Designing a minibinder against ribosomal protein bS16

The target was small ribosomal subunit protein bS16 from Lentisphaerota.

Target sequence: MSVVIRLRRTGKRNAACHRIVVTDSRKPRDGSFLENIGVYDPRHKFEKIDLERVDYWIPRGAQPSETVAAIIKRARAGQSPDATSSAAAEAAKTEA

Starting binder sequence: GEEEEEEGEEDEELAEAMLDFLESIVRTKPPREARREAREIYRRMPQLRRYRRFRRRVRRILAQ

Here is the predicted structure of the unmutated complex.
């Protein structure tokens, strides 16, 4: 089974909102998907991905698209202590 | 009320995508994590609070 993680447009063609879905690479983009694991809306500057499900699927051969890989990398950086300390230092200074 | 339908259509599509995501979280995660995710989304996206389905779903998750 070839699994990919990619964006699927949620609304009409003029809407930028996407779902992040796990699907079989042999299926059409409009076909069924295995799991919805996130939302990506660049117009609202919103992205959310379930890293638990990413960590489940990646070792099982899931291939994220380029955009999804960037979302995953950003989400993991927010979870990482070292990446958090770099960005968090700036945010903490603002709060103080 | 008559807030008009101008900008609400784009936010409505985002609200529907968020409802789908919240449904997936409820199915796959313990209730405490589902509440945390719903609370964060509700806080980050105040424009979605005008959508009754979104508010009610978040409240149900938080009440678990």
């Amino acid at each position: 089974m070839s699994v990919v993680i990619r964006l699927r447009r949620t609304g009409k063609r003029n809407a930028a909102c996407h779902r992040i879905v796990v699907t079989d690479s042999r299926k059409p983009r409009d076909g069924s998907f295995l799991e919805n694991i996130g939302v990506y809306d660049p117009r609202h500057k919103f992205e959310k991905i379930d890293l638990e499900r990413v960590d489940y699927w990646i070792p099982r051969g899931a291939q994220p698209s380029e955009t999804v890989a960037a979302i995953i990398k950003r989400a993991r950086a927010g979870q990482s202590p070292d990446a958090t300390s770099s960005a968090a230092a700036e945010a903490a200074k603002t709060e103080a | 009320g008559e807030e008009e339908e101008e900008e609400g259509e784009e936010d409505e599509e985002l609200a529907e995508a968020m409802l789908d995501f919240l449904e997936s979280i409820v199915r796959t995660k313990p209730p405490r994590e589902a509440r945390r995710e719903a609370r964060e989304i509700y806080r980050r996206m105040p424009q979605l609070r005008r959508y009754r389905r979104f508010r009610r779903r978040v409240r149900r998750i938080l009440a678990q």

All structures and binding outcomes below came from computational prediction, and none was measured experimentally.

The first mutant, Glu10Arg/Asp11Glu/Glu13Arg, changed the start of the binder's first helix. Glu10 had formed a salt bridge with target Arg43, Asp11 a hydrogen bond with target His44, and Glu13 contacts with target Lys12 and Ala15. Predicted binding was essentially unchanged from the starting design, which remained the current lead. Arg10 faced the like charge of Arg43, Glu11 only grazed His44, and Arg13 lay against target Thr10, suggesting that the original polar contacts were dispensable.

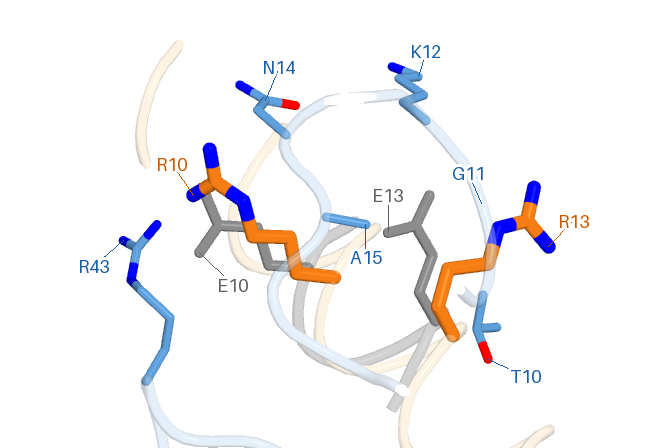
Glu13Arg and Glu10Arg near target Thr10, Lys12, Ala15 and Arg43, with old side chains gray, new ones orange and target residues blue. These views use one predicted model apiece and draw its polar contacts as dashes; the description keeps to bonds found in a majority of the models.

In Glu13Gln/Leu14Val/Phe21Asn/Arg44His, the edits replaced Glu13, the non-contacting Arg44 and two hydrophobic residues of the first helix. Leu14 had rested on target Cys17, Asp41 and His44, and Phe21 on the target's Ile37–Val39 strand and Lys48. The result was a large predicted loss. No reliable binding pose emerged, perhaps because the smaller valine and polar asparagine left too little nonpolar surface to bury.

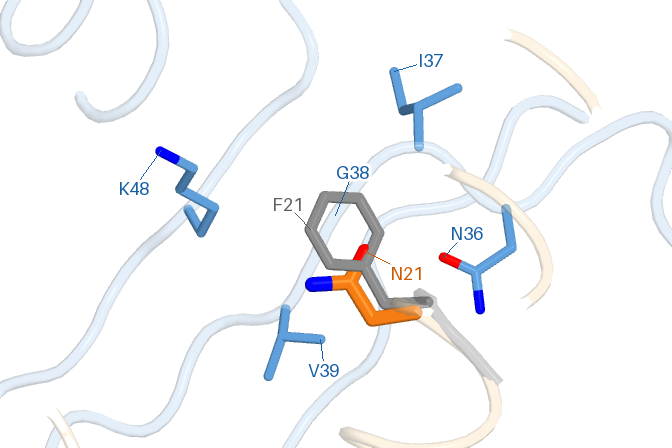
Phe21Asn overlaid on the earlier pose, beside target Ile37, Gly38, Val39 and Lys48.

Ala17Pro/Glu33Arg/Arg44Tyr altered an alanine that touched target Thr10 and Val39 and, in the second helix, the non-contacting Arg44 and a glutamate close to target Glu52. Predicted binding stayed about level, and the current lead was kept. Pro17 met target Thr10 and Cys17, Arg33 paired with Glu52, and Tyr44 reached target His44, Lys45 and Phe46. The loss of the binder's Glu10 and Asp11 contacts, or helical strain from proline, may have offset these additions.

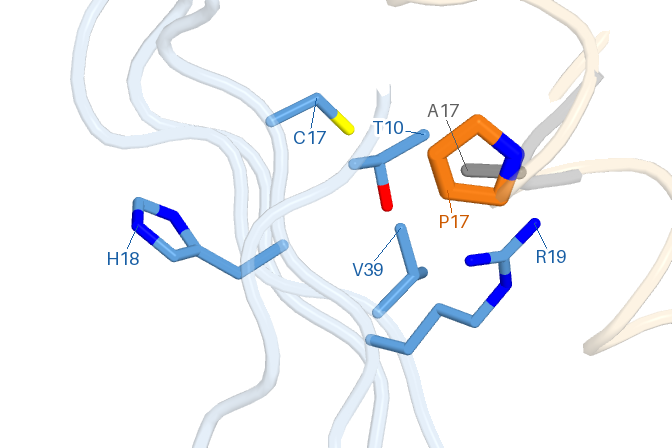
Ala17Pro among target Thr10, Cys17, Arg19 and Val39.

Met18Phe/Glu33Trp/Glu37Arg removed Met18's packing on target Val39 and Phe46, the Glu33 charge near target Glu52, and Glu37's salt bridge to target Lys48. This mutant was predicted to bind more weakly. Phe18 scarcely reached Val39, Trp33 found no stable partner, and Arg37 placed a positive charge beside Lys48. Both poor seating of the rigid ring and charge repulsion were plausible causes.

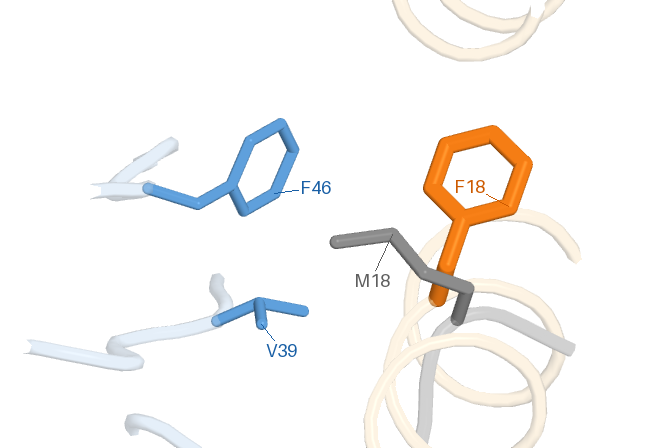
Met18Phe beside target Val39 and Phe46.

Leu14Met/Ala17Gln/Asp20Arg ran along one face of the first helix, where Leu14 contacted target Cys17, Asp41 and His44, Ala17 sat on target Thr10 and Val39, and Asp20 paired with target Arg19. The edits were predicted to impair binding. The pose was too uncertain to assign contacts, although an arginine opposite Arg19 and a longer side chain at position 17 could each have hindered close approach.

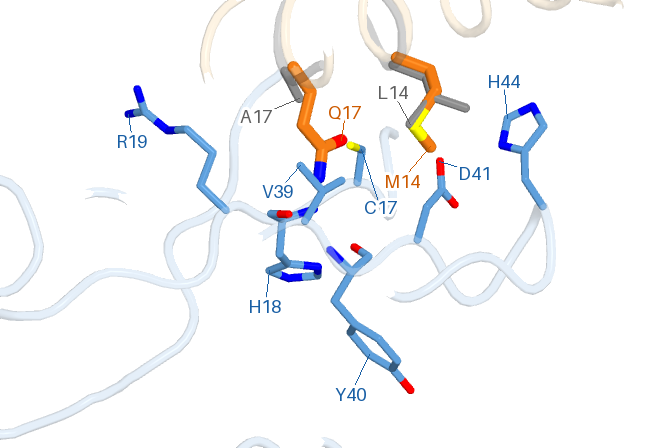
Ala17Gln and Leu14Met overlaid on the earlier pose, near target Cys17, Arg19, Val39, Asp41 and His44.

Met18Val/Phe21Leu/Glu23Gln/Thr28Arg changed the residues covering the target's Val39 region, along with Glu23, which had no stable partner, and Thr28, which brushed target Glu35 and Asp50. Predicted binding was improved, and this mutant became the current lead. Leu21 preserved the phenylalanine's contacts, Val18 touched the target only lightly, and Gln23 remained free. Arg28 formed a salt bridge with Asp50, hydrogen-bonded to the backbone of target Asn36 and lay against target Arg53 despite their like charges. Its long reach offered a likely explanation, although the edits were not tested separately.

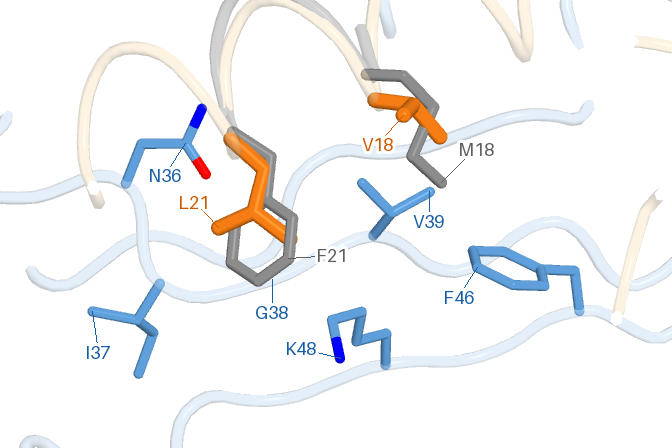
Phe21Leu and Met18Val against target Ile37, Gly38, Val39, Phe46 and Lys48.

Asp11His/Glu13Leu/Asp20Glu/Ile41Glu was built on this new lead, in which Asp11 bonded to target His44, Glu13 skimmed the loop around target Lys12, Asp20 paired with target Arg19, and Ile41 rested on target Lys48. A predicted loss followed. His11 touched His44 without the hydrogen bond, Leu13 met target Ala15, and binder Glu10 lost target Arg43. Glu20 kept its salt bridge and Glu41 still lay on Lys48, so the contacts singled out no clear cause.

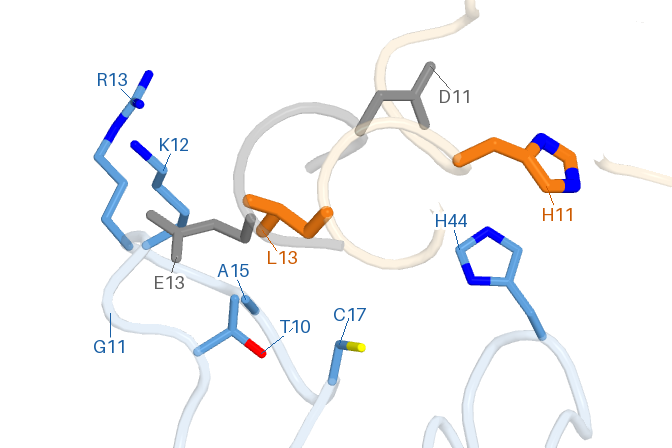
Glu13Leu and Asp11His near target Lys12, Ala15 and His44.

Glu13His/Glu16Asp/Ala17Val edited two glutamates with little or no target contact and the alanine over target Val39. Predicted binding was reduced. His13 lay on target Lys12 and Ala15, Asp16 grazed target Arg19, and Val17 spread across target Thr10, Cys17, Arg19 and Val39. Elsewhere, binder Leu21 lost target Lys48 and binder Leu14 lost target Phe46. The branched valine may have shifted the helix, adding local contacts at its neighbors' expense.

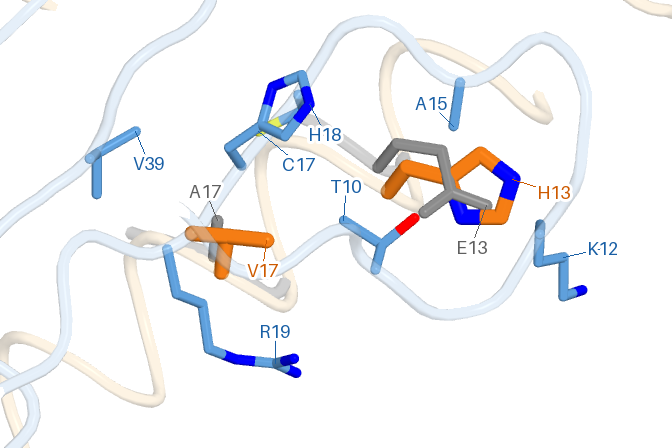
Ala17Val and Glu13His near target Thr10, Lys12, Ala15, Arg19 and Val39.

Glu13Asp/Glu33Arg/Met45Leu involved the loosely engaged Glu13, a Glu33 that now lacked any stable contact, and Met45, a loop residue resting on target His44 and Phe46. The combination was predicted to improve binding and became the current lead. Asp13 settled against target Gly11, Leu45 retained Phe46, Arg33 paired with target Glu52, and binder Glu12 gained a salt bridge to target Lys12. Better charge matching probably helped, though Glu33Arg had also appeared in a mutant with no net change.

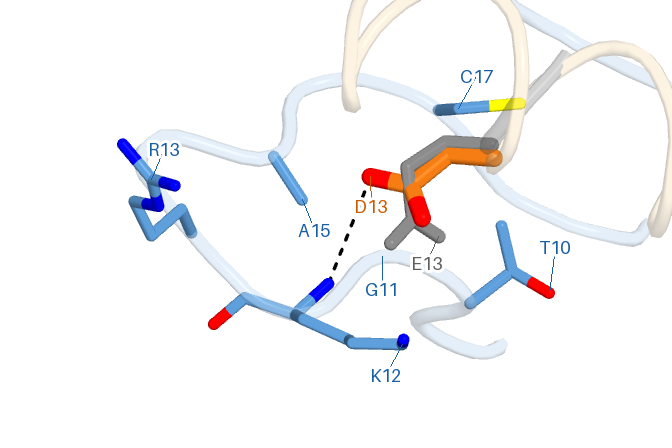
Glu13Asp beside the target loop containing Thr10, Gly11 and Lys12.

In Leu14Phe/Ser24Arg/Arg28Ser/Glu40Asp, the outgoing leucine had contacted target Cys17, Asp41 and His44. Ser24 and Arg28 had both bonded to the backbone of target Asn36, while Arg28 and Glu40 had paired with target Asp50 and Lys48, respectively. The mutant was predicted to bind far more weakly. Phe14 added target Val39 and Phe46, and Arg24 reached both Asn36 and Asp50, but Ser28 and Asp40 were disengaged. An arginine one helical turn earlier apparently could not replace Arg28, or the larger ring fitted poorly despite its extra contacts.

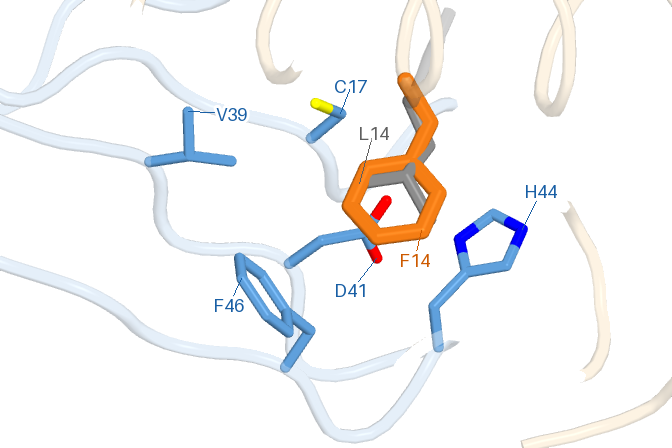
Leu14Phe among target Cys17, Val39, Asp41, His44 and Phe46.

Glu10Pro/Leu14Tyr/Ser24Thr/Gln47Ser again replaced Leu14, together with the partners of target Arg43 (Glu10) and Asn36 (Ser24) and a third-helix glutamine that grazed target His44. Binding was predicted to weaken. Tyr14 kept the leucine's contacts and added target Phe46, and Ser47 still grazed His44, but Pro10 had no partner, and the hydrogen bonds from binder positions 11 and 24 disappeared. As with phenylalanine, an aromatic ring at position 14 seemed to bring broader contact without a better fit.

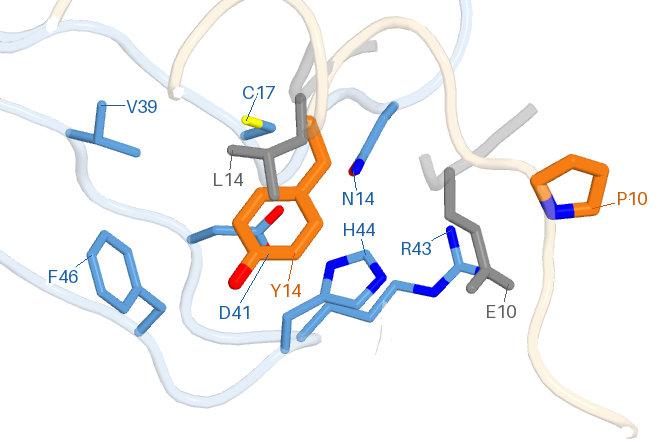
Leu14Tyr and Glu10Pro near target Cys17, Asp41, Arg43, His44 and Phe46.

Glu4Asp/Gly8Ser/Ala38Val changed two residues in the binder's N-terminal loop and one in its second helix, none in stable contact with the target. These edits gave a predicted gain and were carried into the current lead. The new side chains also stayed clear of the target, and binder Lys29 lost its salt bridge to target Glu52. The contacts did not explain the gain, which may have reflected an effect on the binder's own fold.

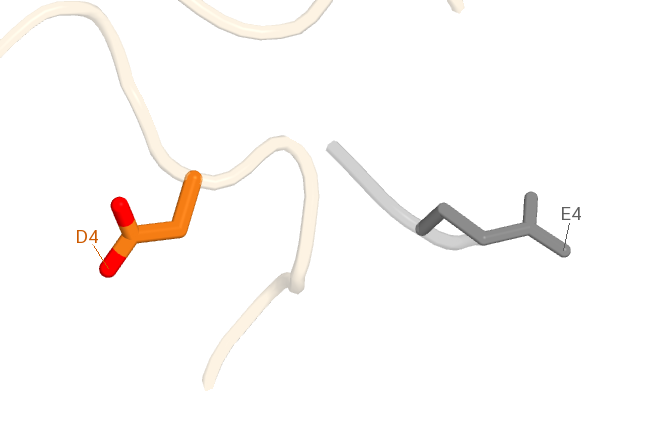
Glu4Asp, with the old binder overlaid on the new pose and no target residue close enough to draw.

Glu10Arg/Asp11His/Val18Thr/Asp20Asn replaced the binder's partners for target Arg43, His44, Val39 and Arg19, respectively. Predicted binding was sharply reduced. His11 touched His44 without a hydrogen bond, and the other new residues made only glancing contacts. Because Glu10Arg had been tolerated earlier, the likelier causes included neutralizing Asp20 and placing a hydroxyl beside the nonpolar Val39.

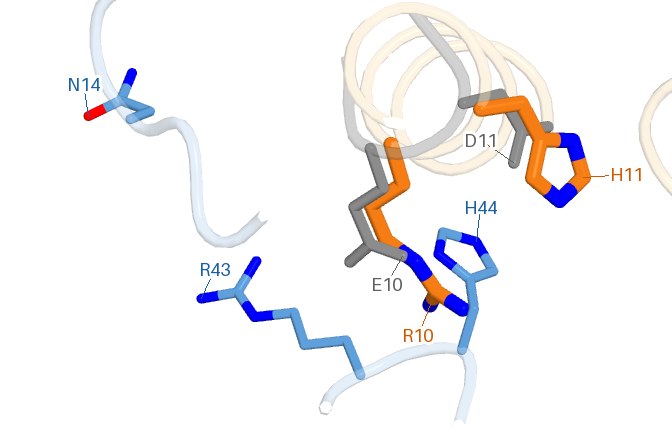
Glu10Arg and Asp11His near target Asn14, Arg43 and His44.

Glu3His/Glu10Ser/Glu16Asp edited the non-contacting Glu3, the Glu10 salt bridge to target Arg43, and Glu16, which brushed target Thr10. There was little predicted change, and the current lead stood. Ser10 only skimmed the target loop around Arg43, while His3 and Asp16 had no stable partners. This again suggested that the peripheral salt bridge contributed little.

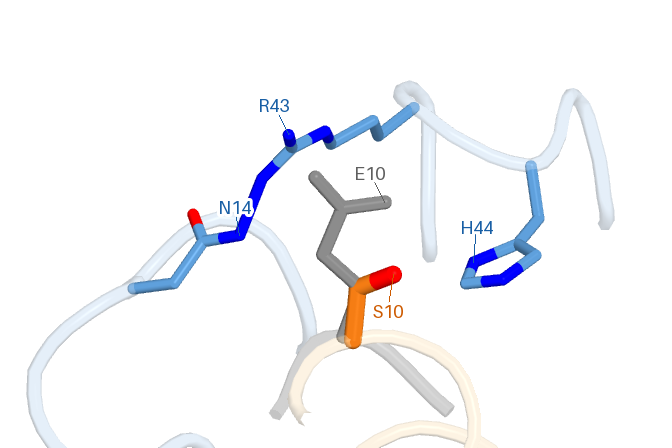
Glu10Ser near target Asn14, Arg43 and His44.

Asp11Asn/Leu14Thr/Asp20Leu changed the aspartates facing target His44 and Arg19 and the leucine lying on target Cys17, Asp41 and His44. The edits were predicted to impair binding severely. Asn11 preserved its hydrogen bond, Thr14 hydrogen-bonded to Asp41 and His44, and Leu20 touched Arg19 with no charge to pair. The new polar contacts probably could not repay the loss of hydrophobic packing and the salt bridge.

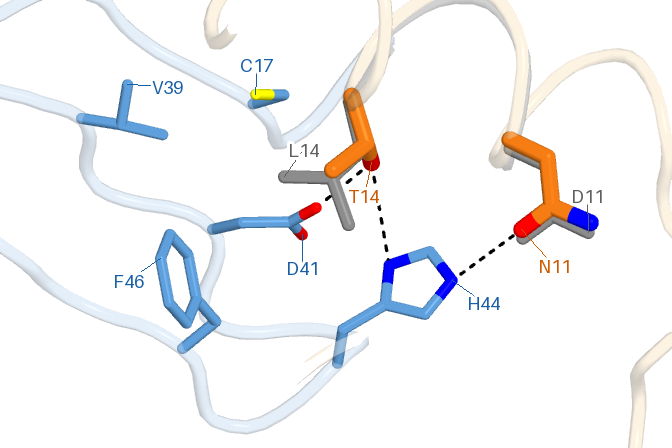
Leu14Thr and Asp11Asn near target Cys17, Asp41 and His44.

Glu10Trp/Glu12Phe/Leu14Phe/Val18Glu replaced the partner of target Arg43, a glutamate then without stable contacts, and the Leu14 and Val18 that covered the target surface around Cys17 and Val39. A large predicted loss resulted. Trp10 grazed Arg43, neither phenylalanine engaged, and binder Asp11 and Arg28 lost hydrogen bonds. Glu18 sat against target Val39 and Phe46 and close to target Asp41, where partial burial and like-charge repulsion were probably costly.

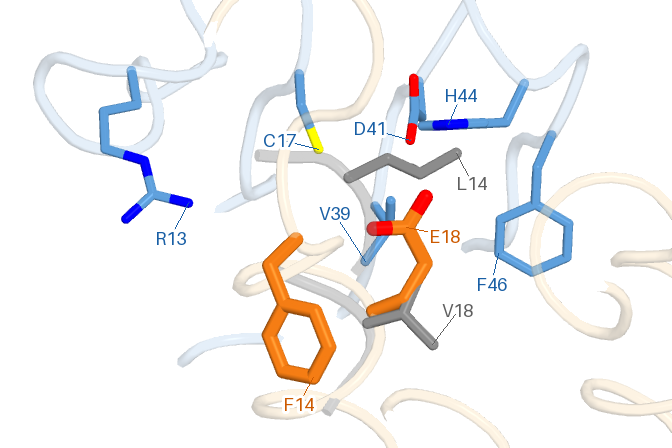
Leu14Phe and Val18Glu near target Val39, Asp41, His44 and Phe46, with the old binder overlaid on the new pose.

Ala17Leu/Arg28Ala/Lys29Arg altered the alanine on target Thr10 and Val39, the arginine spanning target Asn36, Asp50 and Arg53, and a loop lysine paired with Asp50. Predicted binding fell steeply. Leu17 extended to target Cys17, His18 and Arg19, and Arg29 paired with both Asp50 and target Glu52, but Ala28 lost contact and binder Ser24 lost its hydrogen bond. Crowding at position 17 and removal of Arg28 were both consistent with earlier losses.

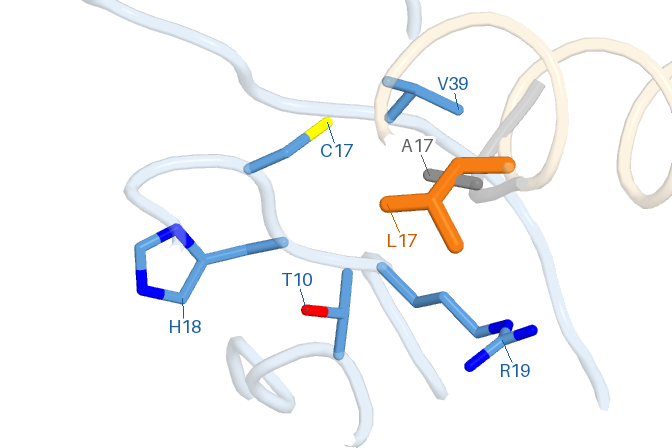
Ala17Leu among target Thr10, Cys17, His18, Arg19 and Val39.

The best design combined Met18Val/Phe21Leu/Glu23Gln/Thr28Arg, Glu13Asp/Glu33Arg/Met45Leu and Glu4Asp/Gly8Ser/Ala38Val. It was predicted to bind far more tightly than the starting design, with a confidently modelled interface.

Final binder sequence: GEEDEEESEEDEDLAEAVLDLLQSIVRRKPPRRARREVREIYRRLPQLRRYRRFRRRVRRILAQ

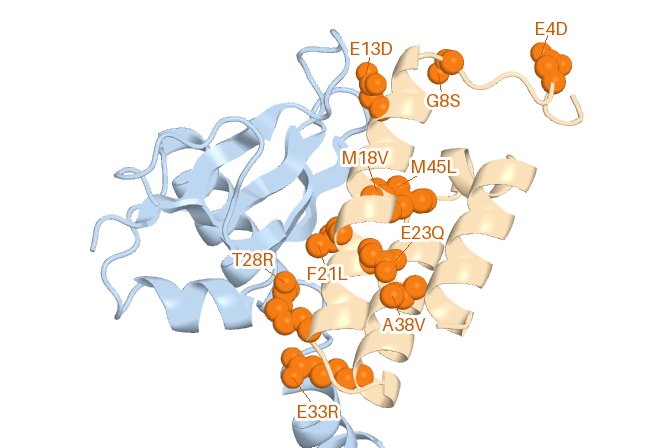
The final complex, with the target pale blue, the binder pale orange and side chains that differ from the start shown as orange spheres.

Overall, the predictions favored a helix laying modest aliphatic side chains over the target's Cys17 and Ile37–Val39 surface: leucine at binder position 14, a compact residue such as alanine at 17, valine at 18 and leucine at 21. Binder Ile41 and Leu45 extended this packing to target Lys48 and Phe46. Around it, the preferred pattern was Asp20 against target Arg19, Ser24 and Arg28 at the backbone of target Asn36, and positive charges at 28, 29 and 33 facing target Asp50 and Glu52. Binder position 10 was comparatively permissive.

The predictions argued against replacing Leu14, adding bulk at 17, putting polar residues at 18 or 21, and giving up Asp20 or Arg28. Every mutant contained several edits, so these preferences were inferred from combinations, and additional contacts alone were a poor guide to predicted binding.